# Fitting an antibody to an Escherichia DUF551 domain

How does an antibody grip a surface that is both oily and charged? The site on this DUF551 domain-containing protein from Escherichia mixes aromatic rings and a proline-rich loop with aspartates and glutamates. Burying the rings releases water favorably, whereas burying a carboxylate is costly unless it finds a partner.

The target sequence: MLQSQGNCIKDGWISCSERMPNDKQYVWCWGKSYGWTECDTFEGYYDWSRNKWWAVTDDGEEPASKVTHWMPLPEPPQEVK

The starting antibody Fv: VH: QVQLVQSGAEVKKPGSSVKVSCKASGGTLKTRAISWVRQAPGQGLEWMGWIIIIFDKTNYAQKFQGRVIITADESSNTAYMELNSLKSEDTAVYYCAKLVGMSLGGSLWSKRSQSDIWGQGTMVTVSS VL: DIVLTQTPLSLPVSLGDQASISCRSSQSVLDSNGDNNLHWYLQKPGQSPKLLIYKASNRASGVPDRFSGSGSGTDFTLKISRVEAEDLGVYFCSQTDKYYRLTFGAGTKLELK

Folding the sequences together gives this model.
């Protein structure tokens, strides 16, 4: 049984019911962007002032209708040394 | 829709430097790699490097390492490419672009359709 | 750096012909997720390049179904089933490696006979 108290779920996803990201922190989201009928991954952020998730797309930003899990964006592979 | 708008054409002397700007409008590309690609007249495309603005991370093509500096101003949503020690063979159109094949999440890649975003290009002419 | 070799460099056609362009990479572009990170672009005169095919076989949004991509590993093909006037221009393949570095092929000019 998964524990949500103070811990992330398996595979690095963080439940929104356990912990929300910082205001306007860019993260990976699991949920629904505008007009989606099924959950998938997308880049987004939570705007605490508006109590709203936003998806970041190639066309700009759009409202997300549901986000249940998130994780911090990973940094890119190592740059030239 | 997000658009990339570049600064205007420049004429430069050999040995000088050029700095081209690339502003994202209609949205943000801060979490995407913004690449610089050049094309000399009648020639193919050369990738020069990219920046990911929120991490202030860069990656340069080996050919341009040491001559190119890619920077960004997060508050203005603008990337810059500076090319130093210009030579006549640096005469080209310089593009900024968000190119397909970049994913910060790797295995979290979305299955939704992908597209590129290209700036209009900036002609840089290097002549005596 | 991964070198992409395109053939032919010039492809004269008549409208309505089938066209086929090859791209060969010096190293496999197949990643650990099973994706071939090879992409195709069309550049018309005076314009920025436009993405046609990503990850070997996926058509970008708005690209007609007469364009198809195939191949895996090191050998890739772009096909146009019936060439139209708007298809004329220079076609480039490109690849993205595991460090997100890019290279481009030299281009194939599709032009009228």
């Amino acid at each position: 049984m998964l524990q949500s108290q103070g811990n992330c779920i398996k595979d690095g996803w963080i439940s929104c019911s356990e912990r929300m990201p910082n205001d306007k922190q860019y993260v990976w989201c699991w949920g629904k962007s505008y007009g989606w009928t099924e959950c998938d991954t997308f880049e987004g952020y939570y705007d605490w002032s508006r109590n709203k998730w936003w998806a970041v797309t190639d066309d700009g930003e759009e409202p997300a209708s549901k986000v249940t899990h998130w994780m911090p964006l990973p940094e890119p592979p190592q740059e030239v040394k | 829709q997000v658009q990339l708008v570049q600064s205007g054409a420049e004429v430069k002397k050999p040995g000088s430097s050029v700095k081209v700007s690339c502003k994202a409008s209609g949205g943000t590309l801060k979490t995407r790699a913004i690449s610089w690609v050049r094309q000399a007249p009648g020639q193919g495309l050369e990738w020069m490097g990219w920046i990911i603005i929120i991490f202030d991370k860069t990656n340069y093509a080996q050919k341009f390492q040491g001559r190119v500096i890619i920077t960004a101003d997060e508050s203005s949503n603008t990337a810059y490419m500076e090319l130093n020690s210009l030579k006549s063979e640096d005469t080209a159109v310089y593009y900024c672009a968000k190119l397909v094949g970049m994913s910060l999440g790797g295995s979290l890649w979305s299955k939704r359709s992908q597209s590129d975003i290209w700036g209009q290009g900036t002609m840089v002419t290097v002549s005596s | 750096d991964i070198v992409l070799t395109q053939t032919p460099l010039s492809l004269p056609v008549s409208l309505g012909d089938q066209a086929s362009i090859s791209c060969r990479s010096s190293q496999s572009v197949l990643d650990s997720n099973g994706d071939n990170n090879l992409h195709w672009y069309l550049q018309k005169p005076g314009q920025s390049p436009k993405l046609l095919i990503y990850k070997a076989s996926n058509r970008a949004s708005g690209v007609p179904d007469r364009f198809s991509g195939s191949g895996s590993g090191t050998d890739f093909t772009l096909k146009i089933s019936r060439v139209e006037a708007e298809d004329l221009g220079v076609y480039f393949c490109s690849q993205t490696d595991k460090y997100y570095r890019l290279t481009f092929g030299a281009g194939t000019k599709l032009e009228l006979k």

HC and LC denote the antibody's heavy and light chains, each numbered sequentially. All structures and binding outcomes here were computer predictions, with nothing measured. A script chose the replacements, and each design was compared with the parent sequence, the best one up to that point.

## HC Phe55Leu + HC Leu108Ala

The predicted verdict on this pair was a loss. HC Phe55, in CDR-H2, had lain along target Leu73, Pro74, Glu75 and Pro76. HC Leu108, in CDR-H3, had rested against target Trp28 and made a backbone hydrogen bond to target Thr41. The design could not be placed reliably, but both replacements removed nonpolar surface, a plausible cost.

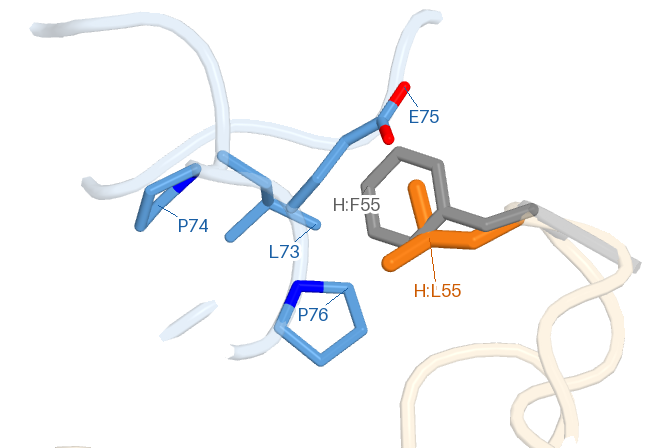
HC Phe55Leu laid onto the parent's pose near target Leu73 to Pro76, with the old side chain gray, the new one orange and the target blue. Only one of the repeated predictions is pictured each time, with dashes for its possible hydrogen bonds; some don't hold up in repeat predictions, and the text doesn't count them.

## HC Arg32Thr + HC Ile52Leu

This design's predicted affinity was lower than the parent's. HC Arg32, in CDR-H1, had formed salt bridges with target Glu43 and Asp58, while HC Ile52, in CDR-H2, had leaned on target Pro76. The new pose was uncertain. Short, neutral threonine cannot make salt bridges, though the reshaped side chain at HC 52 may also have mattered.

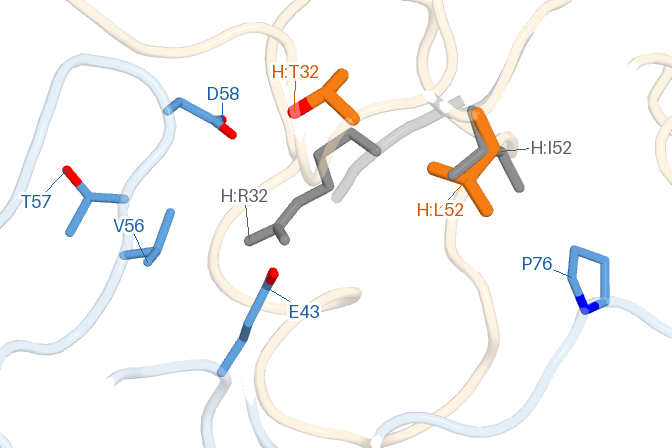
HC Arg32Thr + HC Ile52Leu with target Glu43, Asp58 and Pro76.

## HC Gly27Leu + LC Lys98Met

The modelled interaction suffered with these replacements. HC Gly27, in CDR-H1, had no consistent target contact, and LC Lys98, in CDR-L3, only grazed target Pro77. No dependable pose emerged, and such sparse contacts did not explain the loss.

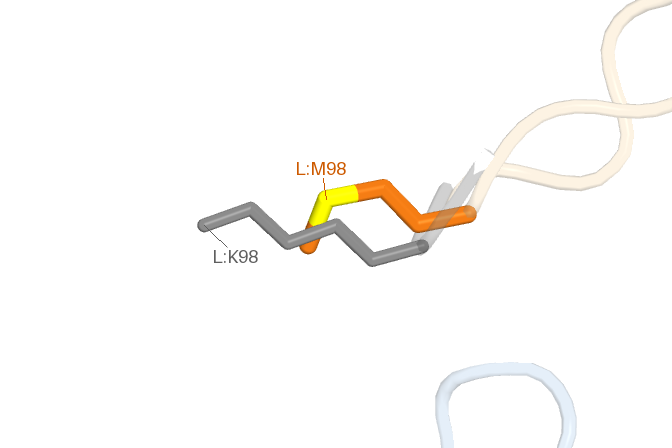
LC Lys98Met, with no target residue near enough to draw.

## HC Leu104Met + HC Arg112Trp

Together, these CDR-H3 replacements hurt predicted binding. HC Leu104 had sat against target Pro76, and HC Arg112 against target Trp36. The model could not settle on a new arrangement. Methionine stayed nonpolar, whereas tryptophan removed a positive charge facing an acidic target, perhaps the costlier change.

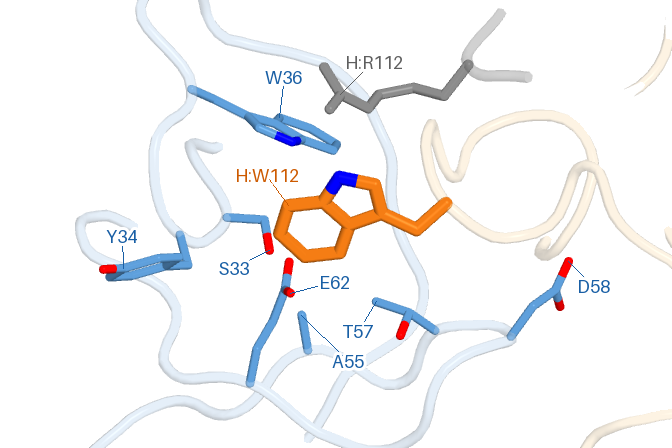
HC Arg112Trp laid onto the parent's pose near target Trp36, Thr57 and Glu62.

## HC Trp109Lys + LC Tyr100Trp

Here the computed verdict was a gain. HC Trp109, in CDR-H3, had made no lasting contact, and the lysine brushed target Asp40 and Thr41. In CDR-L3, LC Tyr100 had covered target Pro77, while tryptophan covered both Pro76 and Pro77. Broad aromatic faces suit proline rings, and lysine suits acidic surroundings, so either could have helped. Both were carried into the new parent sequence.

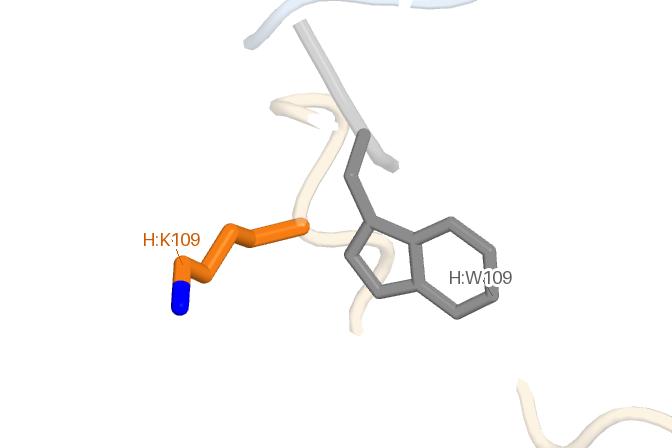
HC Trp109Lys, with the old binder laid onto the new pose and no target residue near enough to draw.

## HC Leu108Arg + HC Arg112Lys

Affinity was predicted to fall below the parent's for this pair. HC Leu108 had contacted target Trp28, and HC Arg112 now formed a salt bridge with target Glu62. The design's pose was unresolved. Since it lost despite gaining positive charge, side-chain shape or placement probably counted too.

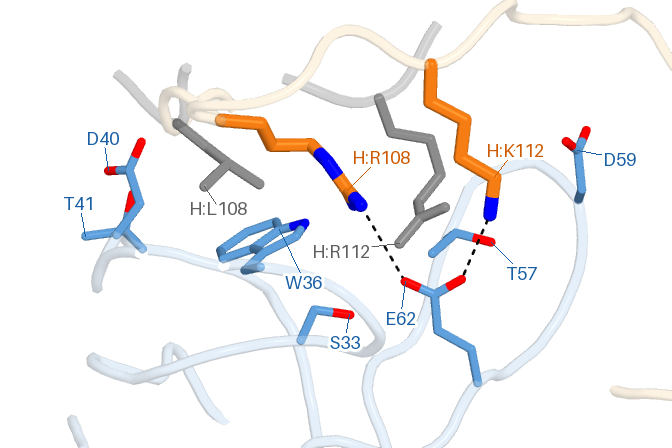
HC Leu108Arg + HC Arg112Lys with target Trp36, Asp40, Thr41 and Glu62.

## HC Gly105Asp

The predicted interaction was essentially unaffected by this CDR-H3 replacement. Glycine had skimmed target Trp28 and Pro74. Aspartate settled against Trp28, and neighboring HC Leu104 picked up target Pro74. The extra contact may have offset the cost of another acid near this target. The parent sequence was kept.

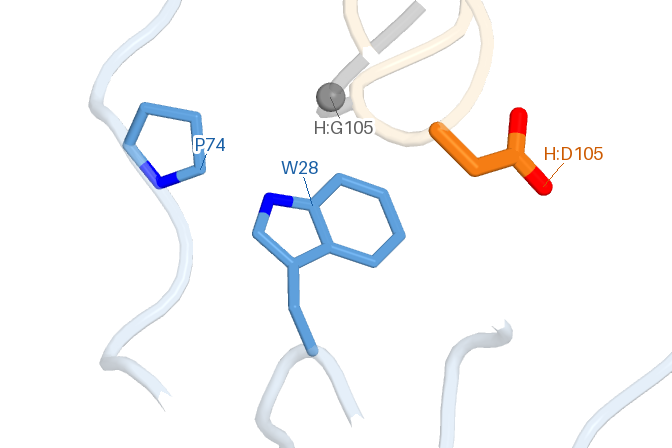
HC Gly105Asp beside target Trp28 and Pro74.

## HC Ala33Pro + LC Trp100Tyr

In the model, this combination hurt binding. HC Ala33, in CDR-H1, had no regular contact, while LC Trp100 had spanned target Pro76 and Pro77. No trustworthy pose was found. Returning to tyrosine may have uncovered a proline, but the new HC proline could equally have strained its backbone, so tryptophan's contribution remained unproven.

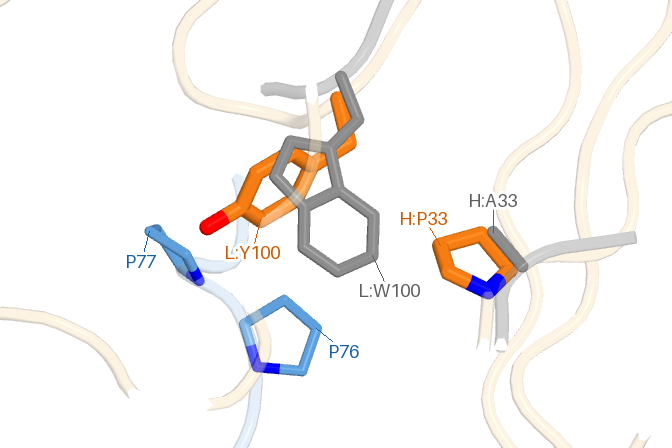
HC Ala33Pro + LC Trp100Tyr with target Pro76 and Pro77.

## HC Leu108Glu

This replacement came out as a predicted loss. Leucine had rested on target Trp28, whereas glutamate found no stable partner. That contact was gone, and the new carboxylate may also have been repelled by target acids such as Asp40.

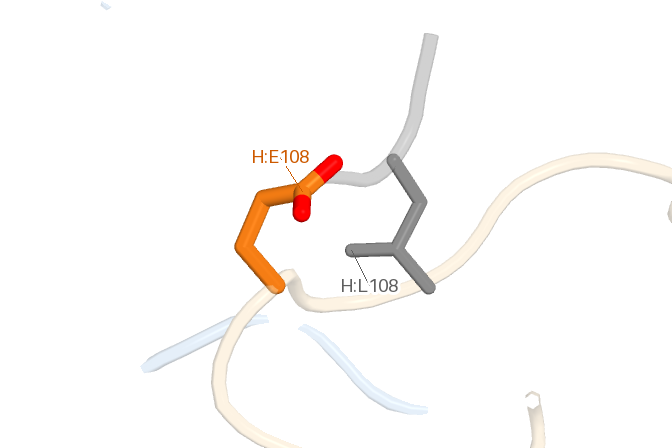
HC Leu108Glu, with the old binder laid onto the new pose and no target residue near enough to draw.

## HC Leu108Lys

With lysine here, computed affinity was about the same as the parent's. It also gave up target Trp28, making only a glancing contact with target Asp40. HC Leu104 shifted from target Pro76 to Trp28 and Pro74. Leucine at HC 108 thus appeared dispensable, and glutamate's loss may have reflected its charge or the lack of this compensation. The parent sequence stayed.

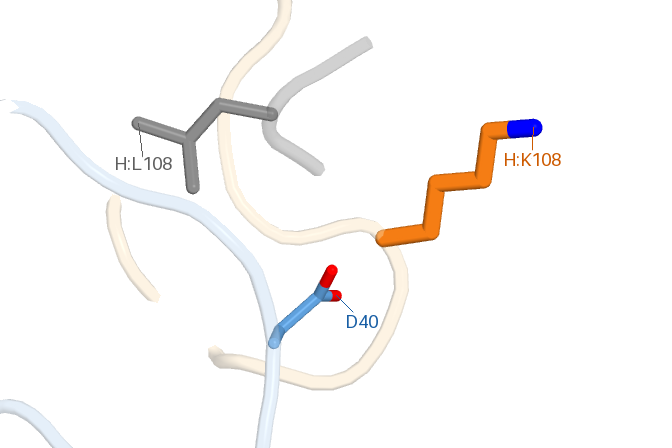
HC Leu108Lys near target Asp40, with the old binder laid onto the new pose.

## HC Ser115Gly

The modelled interaction suffered from this CDR-H3 replacement. Serine had been in light contact with target Asp58 and Asp59, and the glycine design had no well-defined pose. Losing a hydroxyl near those carboxylates, or loosening the loop, could have been responsible.

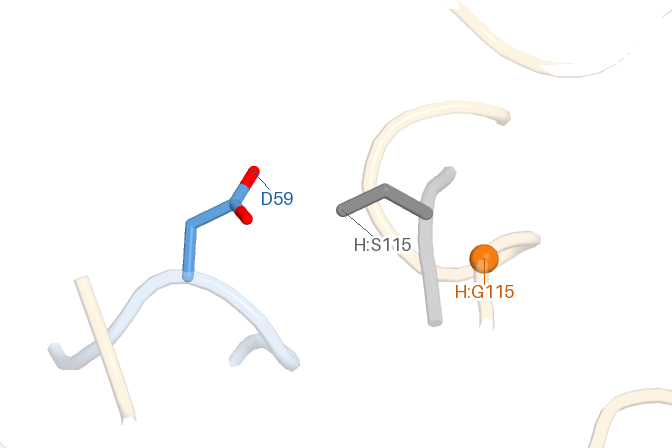
HC Ser115Gly near target Asp59.

## HC Lys57Gly + LC Tyr99Lys

These replacements hurt predicted binding badly. HC Lys57, in CDR-H2, had paired with target Glu75 and lain against target Pro76. LC Tyr99, in CDR-L3, had rested along target Gln78 and Glu79. The design could not be placed with confidence. It sacrificed a salt bridge and an aromatic ring along the same target loop, and the blame could not be divided.

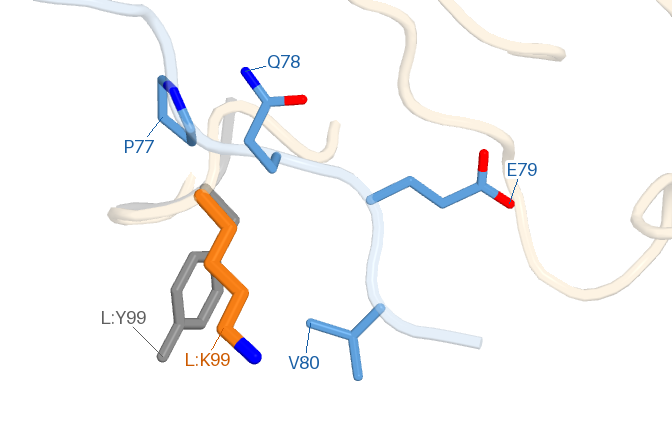
LC Tyr99Lys beside target Pro77, Gln78, Glu79 and Val80.

## HC Ile117His

The computed verdict on this CDR-H3 replacement was a gain. Isoleucine had just reached target Asp58. Histidine hydrogen-bonded to that residue's backbone and to target Asp59. Its ring nitrogens offered polar partners that a hydrocarbon could not, which likely explained the improvement. This design became the parent sequence.

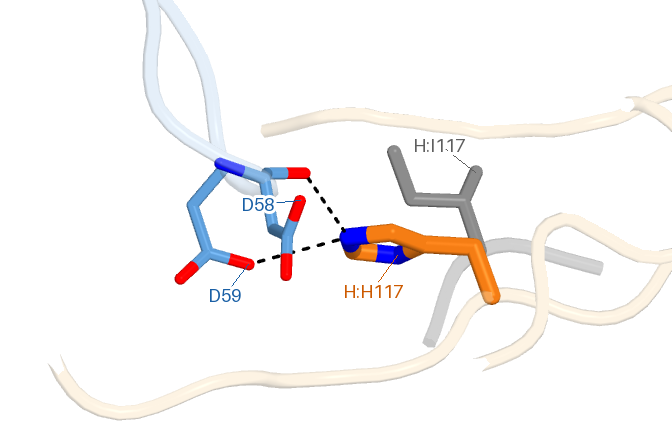
HC Ile117His with target Asp58 and Asp59.

## HC Arg112Asn + LC Tyr99His

Predicted affinity dropped far below the parent's for this design. HC Arg112 had by now hydrogen-bonded to target Ser33, lain against Trp36 and Thr57, and formed a salt bridge with Glu62. LC Tyr99 had contacted target Gln78 and Glu79. No reliable pose resulted. Asparagine lacks arginine's reach and charge, and histidine offers a smaller ring than tyrosine, so both were suspects.

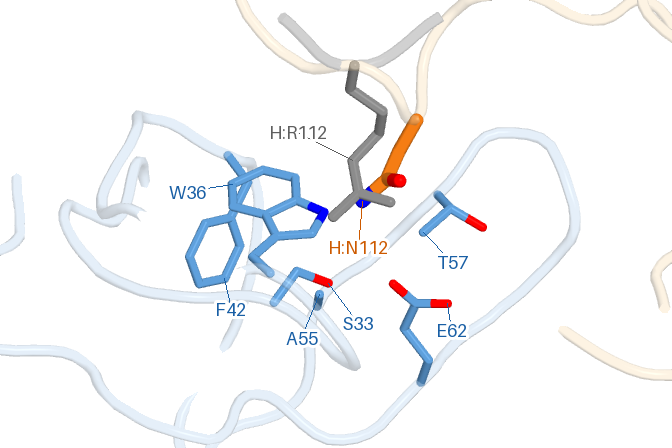
HC Arg112Asn among target Ser33, Trp36, Thr57 and Glu62.

## HC Ser110Arg + HC Arg112Trp

The predicted interaction suffered with this CDR-H3 pair. HC Ser110 had hydrogen-bonded to the backbone of target Thr41, but arginine there held no contact. Tryptophan at HC 112 still touched target Ser33, Trp36 and Thr57, without the hydrogen bond to Ser33 or the salt bridge to Glu62.

HC Lys109 gained contact with target Asp40, yet backbone hydrogen bonds vanished from HC Leu104, Lys109 and Lys111 to target Trp28, Thr41 and Asp40, respectively. The loop seemed to have lost its close polar fit.

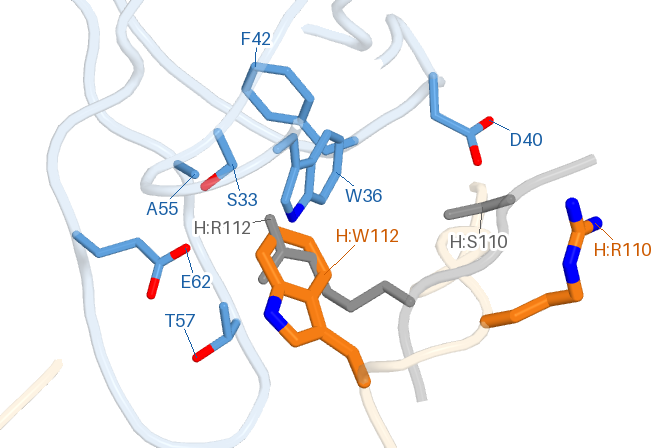
HC Ser110Arg + HC Arg112Trp with target Ser33, Trp36, Asp40 and Glu62.

## HC Leu104Arg + LC Leu102Val

This combination helped predicted binding. HC Leu104 had touched target Pro76 and made a backbone hydrogen bond to target Trp28. Arginine instead lay against target Trp28, Leu73 and Pro74, hydrogen-bonded to the Pro74 backbone and formed a salt bridge with target Glu43. Meanwhile, HC Leu108 lost target Trp28, and HC Lys109 lost its backbone bond to target Thr41.

Arginine's nonpolar stem and charged tip suited this mixed patch. It was the likelier contributor, since neither residue at LC 102, in CDR-L3, engaged the target, but it was never tested alone. Both replacements were carried forward.

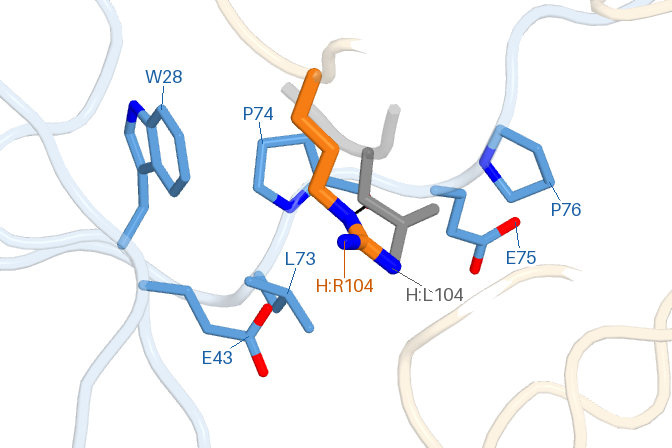
HC Leu104Arg among target Trp28, Glu43, Leu73 and Pro74.

## HC Lys30Asp

The modelled verdict on this CDR-H1 replacement was a large loss. Lysine had only brushed target Tyr26, and the aspartate design had no dependable pose. So faint a contact did not explain the drop. Reversing a charge near an acidic surface might have, as might disturbing the loop.

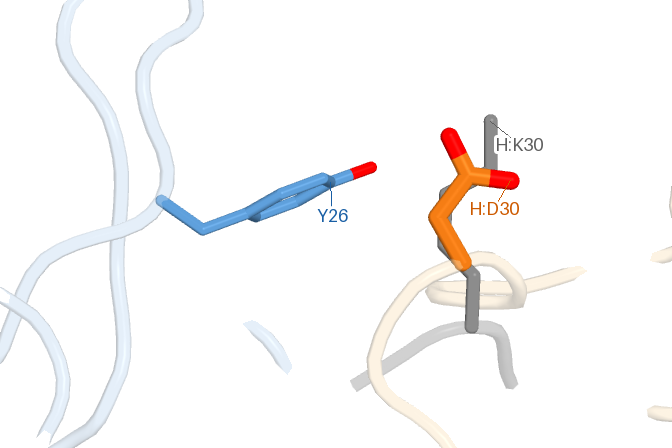
HC Lys30Asp laid onto the parent's pose near target Tyr26.

## What the predictions favor at this site

The best design carried HC Leu104Arg + HC Trp109Lys + HC Ile117His + LC Tyr100Trp + LC Leu102Val. Its predicted binding was far better than the starting antibody's, and its modelled interface was moderately confident.

The final sequence: VH: QVQLVQSGAEVKKPGSSVKVSCKASGGTLKTRAISWVRQAPGQGLEWMGWIIIIFDKTNYAQKFQGRVIITADESSNTAYMELNSLKSEDTAVYYCAKLVGMSRGGSLKSKRSQSDHWGQGTMVTVSS VL: DIVLTQTPLSLPVSLGDQASISCRSSQSVLDSNGDNNLHWYLQKPGQSPKLLIYKASNRASGVPDRFSGSGSGTDFTLKISRVEAEDLGVYFCSQTDKYWRVTFGAGTKLELK

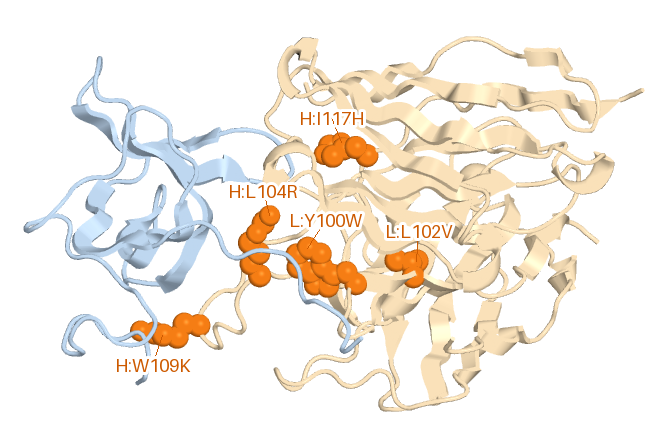
The final complex, with the target pale blue, the binder pale orange and side chains that differ from the start as orange spheres.

The predictions favored positive side chains positioned to meet particular target acids: HC Arg32 and Arg104 at Glu43, HC Arg32 and Lys98 at Asp58, HC Lys57 at Glu75, HC Arg112 at Glu62, and LC Arg101 at Glu79. Arginine suited HC 104 and 112, where nonpolar contact and a salt bridge were both available.

Around target Asp58 and Asp59, they favored the hydrogen-bonding groups of HC Ser115 and His117. Histidine was the only gain traced to a single replacement.

Along the target's proline-rich loop, the model favored aromatic and other nonpolar cover. HC Trp50, Ile52 and Phe55 and LC Trp100 gathered around target Pro76, with LC Tyr99 farther along at target Gln78 and Glu79.

The predictions argued against aspartate at HC 30, glutamate at HC 108 and glycine at HC 115, although aspartate at HC 105 was tolerated. Every design replacing HC Arg112, Arg32, Phe55, Lys57 or LC Tyr99 also lost, always with a second replacement clouding the cause. Extra positive charge was no guarantee of a predicted gain, and seemed most useful where it reached a carboxylate while preserving the surrounding fit.